# Reading a minibinder's interface with a Streptomyces SCP domain-containing protein

The starting design is a 69-residue minibinder that lays its third strand alongside a strand of its target, an SCP domain-containing protein from Streptomyces.

Target sequence: MWKKLVLPAAVLALTAPAVPATARPPLPDTTDGGFLREAVAAANRHRAQHGVRPLALDPALTAYARKRAQELSRGAPGRLSTEGADQRLGEDLFWSSAGGERAPAAGAAQAVETWYAEARSYDWRKPGFSAATGDFTQLVWKASDRLGAARVSGTAGGRTETYVVFAFAPPGNVDGAFRENVLPRR

Starting design: MILRVEIPDTDESYDIEVDPDDENLNVIQKTLPDGSKRYSALFRFELDNGDVDYVYVFITEEQFKELLA

Modelled complex:
Amino acid sequence: MWKKLVLPAAVLALTAPAVPATARPPLPDTTDGGFLREAVAAANRHRAQHGVRPLALDPALTAYARKRAQELSRGAPGRLSTEGADQRLGEDLFWSSAGGERAPAAGAAQAVETWYAEARSYDWRKPGFSAATGDFTQLVWKASDRLGAARVSGTAGGRTETYVVFAFAPPGNVDGAFRENVLPRR
Amino acid sequence: MILRVEIPDTDESYDIEVDPDDENLNVIQKTLPDGSKRYSALFRFELDNGDVDYVYVFITEEQFKELLA
Repeated sequence: MWKKLVLPAAVLALTAPAVPATARPPLPDTTDGGFLREAVAAANRHRAQHGVRPLALDPALTAYARKRAQELSRGAPGRLSTEGADQRLGEDLFWSSAGGERAPAAGAAQAVETWYAEARSYDWRKPGFSAATGDFTQLVWKASDRLGAARVSGTAGGRTETYVVFAFAPPGNVDGAFRENVLPRR
Repeated sequence: MILRVEIPDTDESYDIEVDPDDENLNVIQKTLPDGSKRYSALFRFELDNGDVDYVYVFITEEQFKELLA
């Protein structure tokens, strides 16, 4: 018995041959103990304000975050793609550029404060996902209890570029679970 | 360069002069799930008690490009 498949040929996505979007060497891995301590401290300060348990640093998630940060840095500057992300993990992604001859790489607190700034846009009367608040809601997600963090950075043309990746497990931003996982500040 | 900072929950705004080469200024881009982009600036400064604080403002794509120029 033959199944008839009606496939609109014009709808098939073309898989372009591997023309990587602006491939470049990955930026140096600048993840160190100070960065990791700052990442944990900054994230957990906000989580405590929201009455949720602290994240614990996880070496496997950190190894994942390092790989993700390197992959992101191979693309066009400032491009933060979810392509290649592990769907079983939560992610918050950050890119910045700072000018000046000796601009330091962005620290973990700068990435965290950027993500947490999204809290201003969160609609507490209608808990749920939005593009404008997804980094905030993941950061404070009650059910998440493990964190990996990584930074890659480099200086060229008088500017320092920084990528920061946080990885979370269990993942946040689960549809239907926002009211119980994104608690108001206390 | 001049940035317009909007005061939250008011109709007020004010202009600040920023140095694109200020090492405490990070210029930020995020690609949203719909493919559009959001641009912002994050200023780092030290308080009188030695704590570090941050000011986060949305900026236009034109301002973003000017800061990166």

On that third strand, Val27 pairs backbones with target Ser97, Ile28 rests against target Phe94, and Lys30 forms salt bridges with target Glu118 and Asp135. Neighbouring strands cover a target helix, while the binder's helix meets target Trp95 and Arg159.

All structures and outcomes here are predictions, untested by experiment. Residues belong to the binder unless marked as the target's.

## Round 1

Problem: What do Leu25Phe, Gln29Ile, Arg38Ser and Phe64Leu do together?

Solution: Computed binding drops sharply, leaving no reliable pose. Serine cannot reproduce Arg38's salt bridge to target Glu118, nor isoleucine Gln29's hydrogen bond to target Gly78; either loss may contribute.

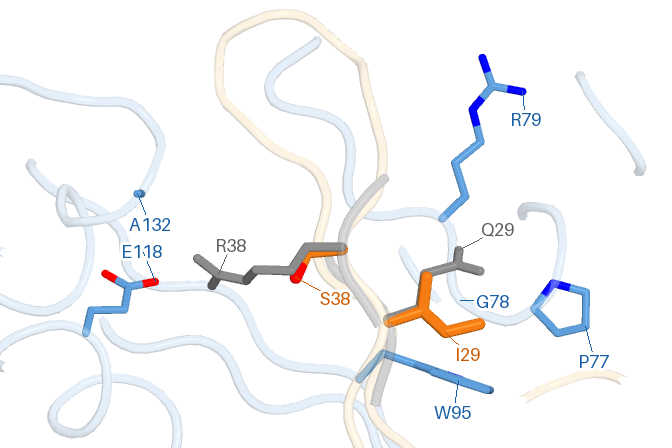
Gln29Ile and Arg38Ser overlaid on the earlier pose near target Gly78, Trp95 and Glu118, with old side chains gray, new ones orange and target residues blue. Here and below, any dashes link polar atoms that lie close in one sampled model; the discussion ignores those that don't recur across predictions.

## Round 2

Problem: How about Ile28Leu, Gln29Glu, Arg38Met and Tyr56Asn, all in strands?

Solution: The variant scores far below the start and cannot be placed confidently. Among other possible causes, small asparagine probably cannot cover target Thr114 and Ala117 as Tyr56 does.

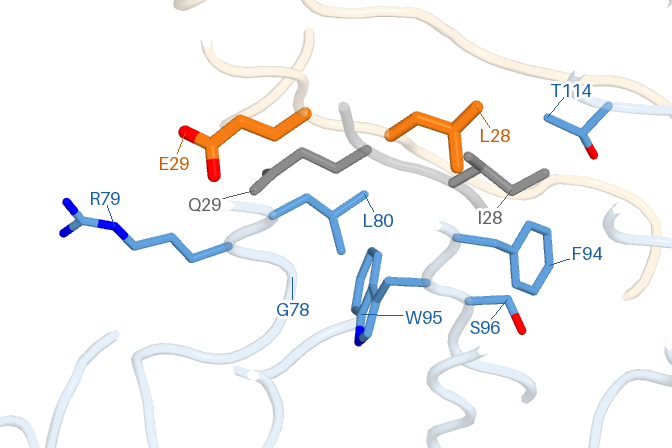
Gln29Glu and Ile28Leu with target Gly78, Phe94 and Trp95.

## Round 3

Problem: What follows from Gln29Leu and Leu68Pro?

Solution: The modelled interaction gets weaker. Leu29 still touches target Trp95 but loses the hydrogen bond to target Gly78. Pro68 only grazes target Arg159, and Leu67's backbone bond to that arginine disappears, perhaps because proline distorts the helix end.

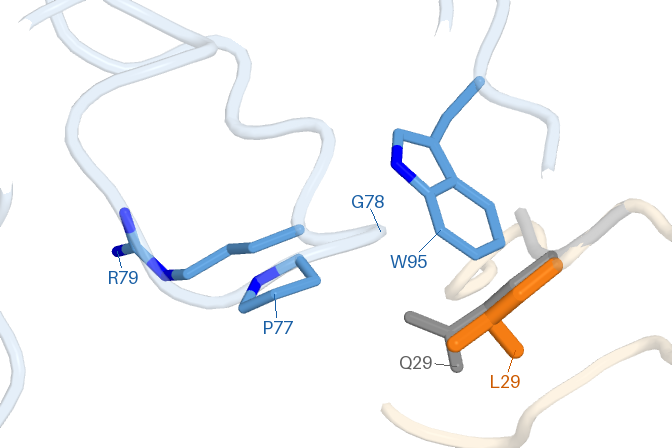
Gln29Leu beside target Gly78 and Trp95.

## Round 4

Problem: Where do Leu25Pro, Asn26Ile, Gln29Glu and Leu68Thr lead?

Solution: They are predicted to weaken binding greatly, and the pose becomes uncertain. Isoleucine cannot keep Asn26's side-chain hydrogen bond to target Ser96, and proline may disturb the pairing strand.

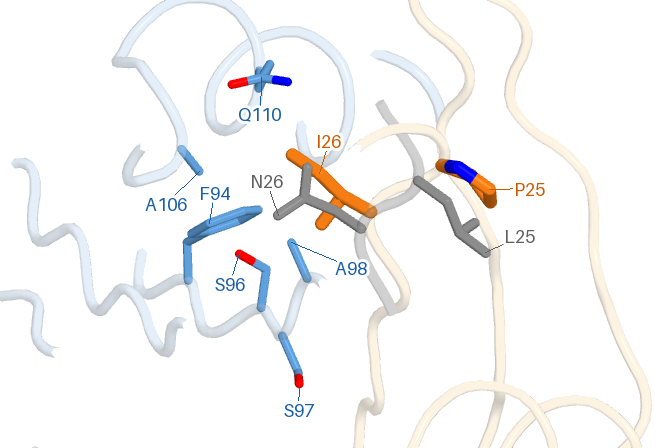
Asn26Ile and Leu25Pro with target Ser96, Ser97 and Ala98.

## Round 5

Problem: What happens with two aspartates, Lys30Asp and Leu68Asp?

Solution: Computed binding falls steeply, with no dependable pose. Asp30 puts negative charge where lysine pairs with target Glu118 and Asp135, so repulsion is plausible, though Leu68's packing against target Arg159 may suffer too.

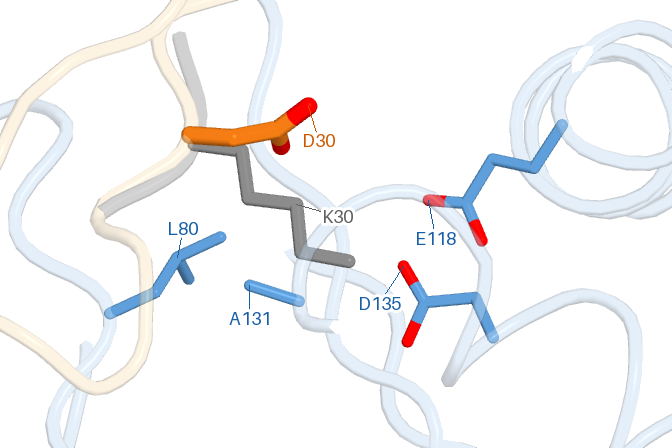
Lys30Asp overlaid on the earlier pose near target Glu118 and Asp135.

## Round 6

Problem: How do Pro8Arg, Pro20Asp, Val27Asn and Gln29Glu fare?

Solution: They score far below the running best, without settling into a clear pose. Pro8 lies against target Arg120, which could repel arginine, and asparagine may support the strand pairing less well than Val27.

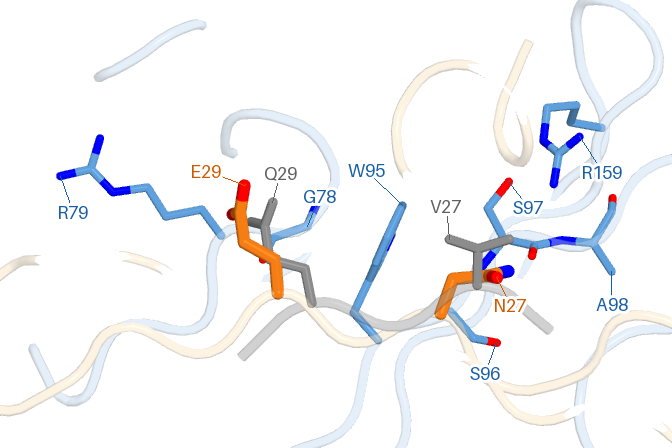
Gln29Glu and Val27Asn overlaid on the earlier pose near target Gly78, Trp95 and Ser97.

## Round 7

Problem: What does Phe58Glu do in the fifth strand?

Solution: It is predicted to strengthen binding and is carried forward. Neither side chain steadily touches the target. Elsewhere, Pro33 loses contact with target Phe129, and Arg38 with target Glu118, so the contacts do not explain the gain.

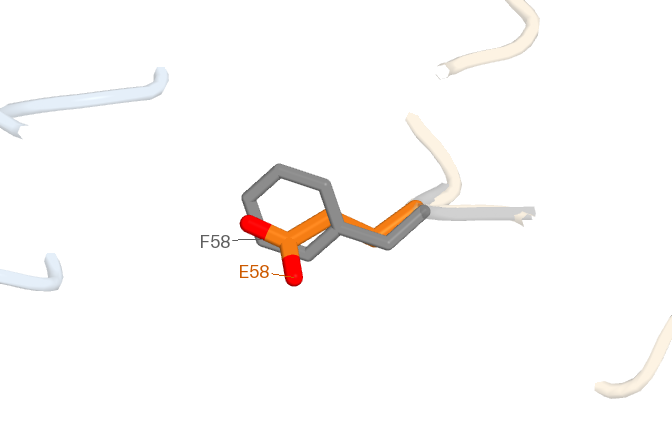
Phe58Glu, with no target residue close enough to draw.

## Round 8

Problem: And Phe45Tyr, adding a hydroxyl in the fourth strand?

Solution: Computed binding goes down. Neither ring makes lasting contact with the target, so the interface offers no explanation.

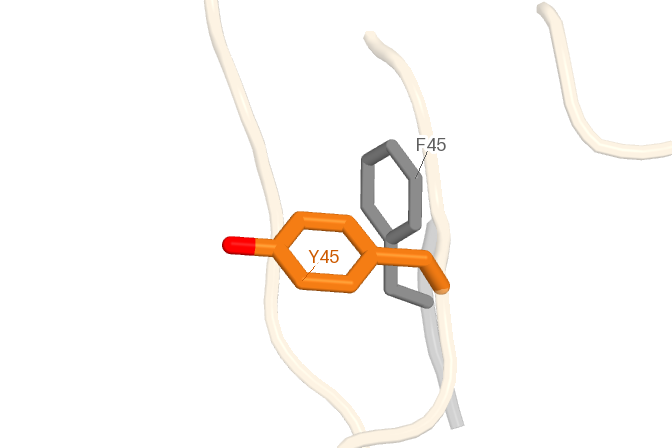
Phe45Tyr, with no target residue in drawing range.

## Round 9

Problem: What comes of Asn24Asp, Ile28Leu, Lys30Ala and Tyr56Asn?

Solution: The modelled interaction gets much weaker and its geometry doubtful. Alanine cannot supply Lys30's salt bridges or its hydrogen bond to target Ala131. Ile28 and Tyr56 both touch target Thr114, so disturbed packing may share the blame.

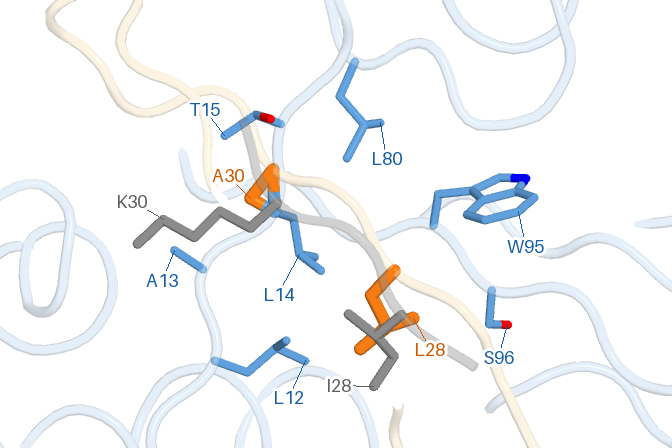
Ile28Leu and Lys30Ala with target Leu14, Leu80, Trp95 and Ser96.

## Round 10

Problem: How does the design respond to Lys30Phe and Leu68Lys?

Solution: It scores far below the running best, with no trustworthy placement. Phenylalanine offers no charge to target Glu118 and Asp135, while Lys68 may repel target Arg159.

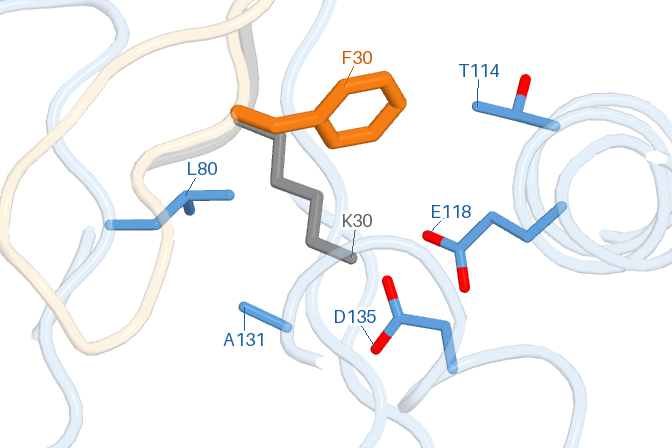
Lys30Phe overlaid on the earlier pose near target Glu118, Ala131 and Asp135.

## Round 11

Problem: What about Pro20Gln, Asp21Tyr, Asn26Thr and Arg38Trp?

Solution: The set is predicted to be very harmful, and no convincing pose emerges. Threonine may miss Asn26's hydrogen bond to target Ser96, and tryptophan may crowd target Ala132, which Arg38 touches.

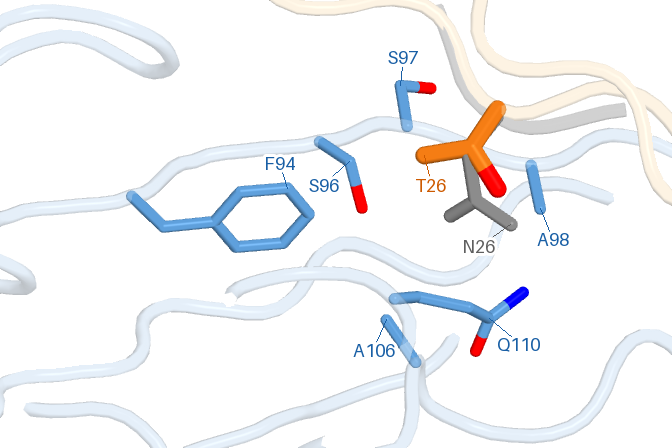
Asn26Thr overlaid on the earlier pose near target Phe94 and Ser96.

## Round 12

Problem: What do Leu68Met and Ala69Ser do at the chain's end?

Solution: Computed binding goes up, and both join the running best. Where Leu68 leans on target Arg159, Met68 lies against target Trp95 and Ser97; Pro20's backbone bond to that arginine also goes. Ser69 makes no steady contact, so methionine's flexible reach is the likelier cause, though it is not tested alone.

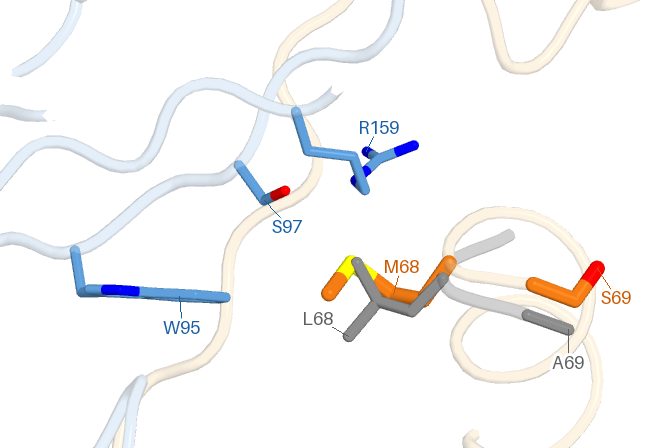
Leu68Met and Ala69Ser with target Trp95, Ser97 and Arg159.

## Round 13

Problem: How do Leu32Phe, Tyr54Phe, Tyr56Ala and Met68Arg compare?

Solution: They are predicted to weaken binding severely, leaving the pose unresolved. Alanine removes the ring covering target Thr114 and Ala117, and Arg68 brings positive charge near target Arg159; both could matter.

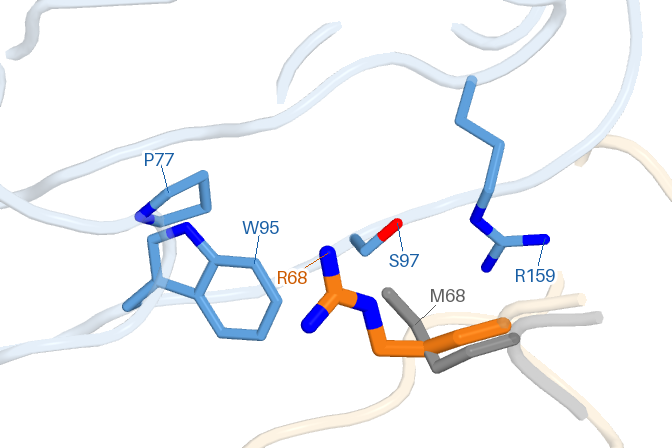
Met68Arg overlaid on the earlier pose near target Trp95, Ser97 and Arg159.

## Round 14

Problem: What is the effect of Thr31Glu in the third strand?

Solution: It scores about level with the running best and is not kept. Threonine only brushes target Gly78 and Leu80, and glutamate target Arg79, suggesting a peripheral position.

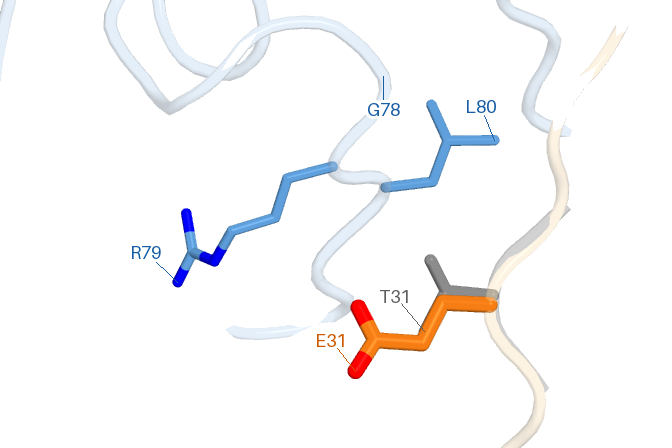
Thr31Glu near target Gly78, Arg79 and Leu80.

## Round 15

Problem: What happens with Lys30Arg, which keeps the positive charge?

Solution: Computed binding plunges, and confidence in the pose is lost. Charge alone appears insufficient: lysine's compact amino group probably fits by target Glu118 and Asp135 in a way that arginine's broad tip cannot.

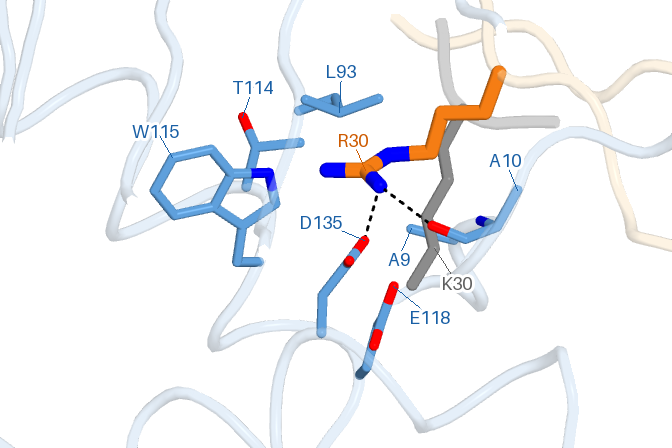
Lys30Arg with target Trp115, Glu118 and Asp135.

## Round 16

Problem: Where do Pro20Gly and Ile28His take the design?

Solution: It scores far below the running best and lacks a credible pose. Polar histidine may suit target Phe94 and Thr114 poorly compared with isoleucine. Pro20 hardly touches the target now, but glycine could loosen its loop.

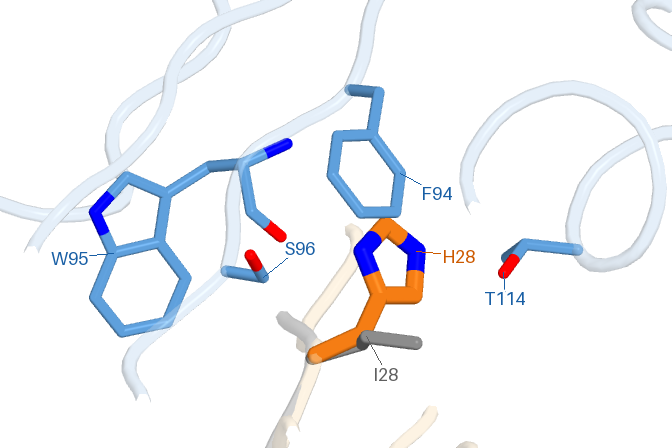
Ile28His with target Phe94 and Thr114.

## Round 17

Problem: What results from Tyr14Lys, Gln29Leu, Leu42Ile and Phe43Leu?

Solution: The modelled interaction gets stronger, and all four are kept. Leu29 gives up a hydrogen bond but stays against target Gly78 and Trp95. Ile42 keeps leucine's contact with target Gln110 and adds target Glu113. Positions 14 and 43 have no steady contacts.

Elsewhere, Arg38 regains its salt bridge to target Glu118, and Glu23 reaches target Pro104. No single substitution can claim the gain, but it hints that Leu68Pro is the liability in round 3.

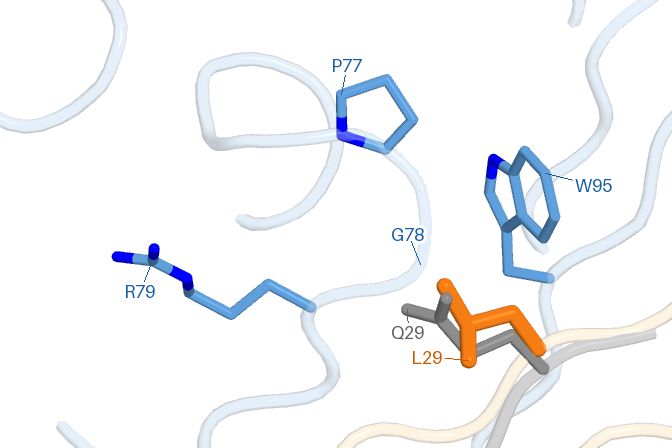
Gln29Leu beside target Gly78 and Trp95.

## Round 18

Problem: How does Thr31Glu behave on this new background?

Solution: Computed binding is essentially unchanged, and Thr31 stays. Glutamate again merely skims target Arg79, forming no salt bridge.

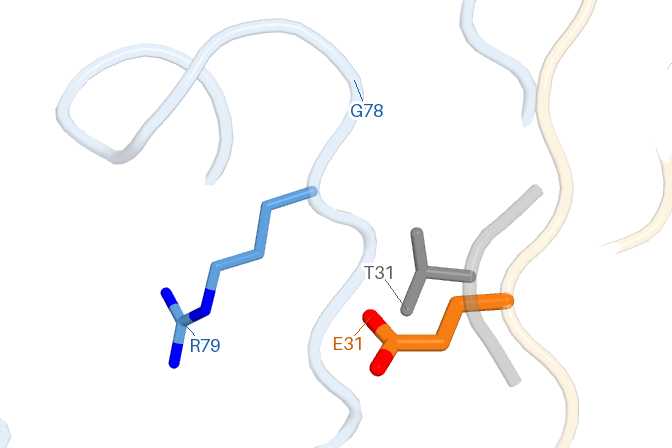
Thr31Glu near target Gly78 and Arg79.

## What this target wants

The overall best comes from round 17 and scores far above the start, with a confidently predicted interface. It carries Tyr14Lys, Gln29Leu, Leu42Ile, Phe43Leu, Phe58Glu, Leu68Met and Ala69Ser.

Final design: MILRVEIPDTDESKDIEVDPDDENLNVILKTLPDGSKRYSAILRFELDNGDVDYVYVEITEEQFKELMS

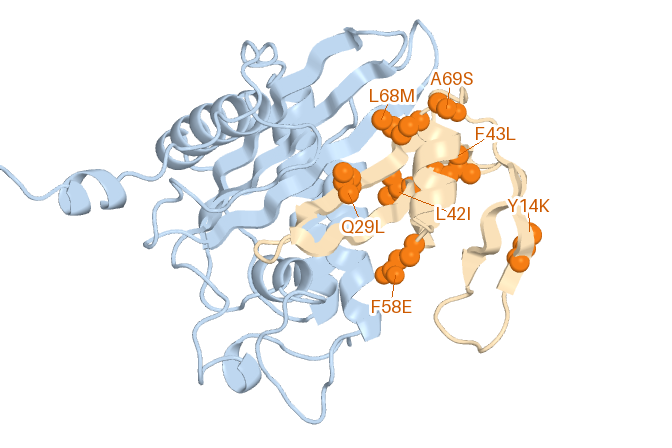
The final complex, target pale blue and binder pale orange, with side chains that differ from the start as orange spheres.

The predictions favor a strand paired with target Ser97 through Val27, with Asn26 hydrogen-bonding to target Ser96 and nonpolar Ile28 and Leu29 against target Phe94 and Trp95. Lysine at 30 is the clearest preference, ending up paired with target Asp135 while Arg38 serves target Glu118.

Around that strand, they favor broad packing: Ile42, Tyr54 and Tyr56 along the target helix from Ala109 to Ala117, and Phe64 and Met68 against target Trp95. Away from the interface they prefer Glu58 and Phe45, for unexplained reasons.

They disfavor replacing Lys30, even with arginine. Less certainly, because these come in combinations, they disfavor small residues at 56, histidine at 28, glutamate at 29, proline in the pairing strand, and proline or charge at 68.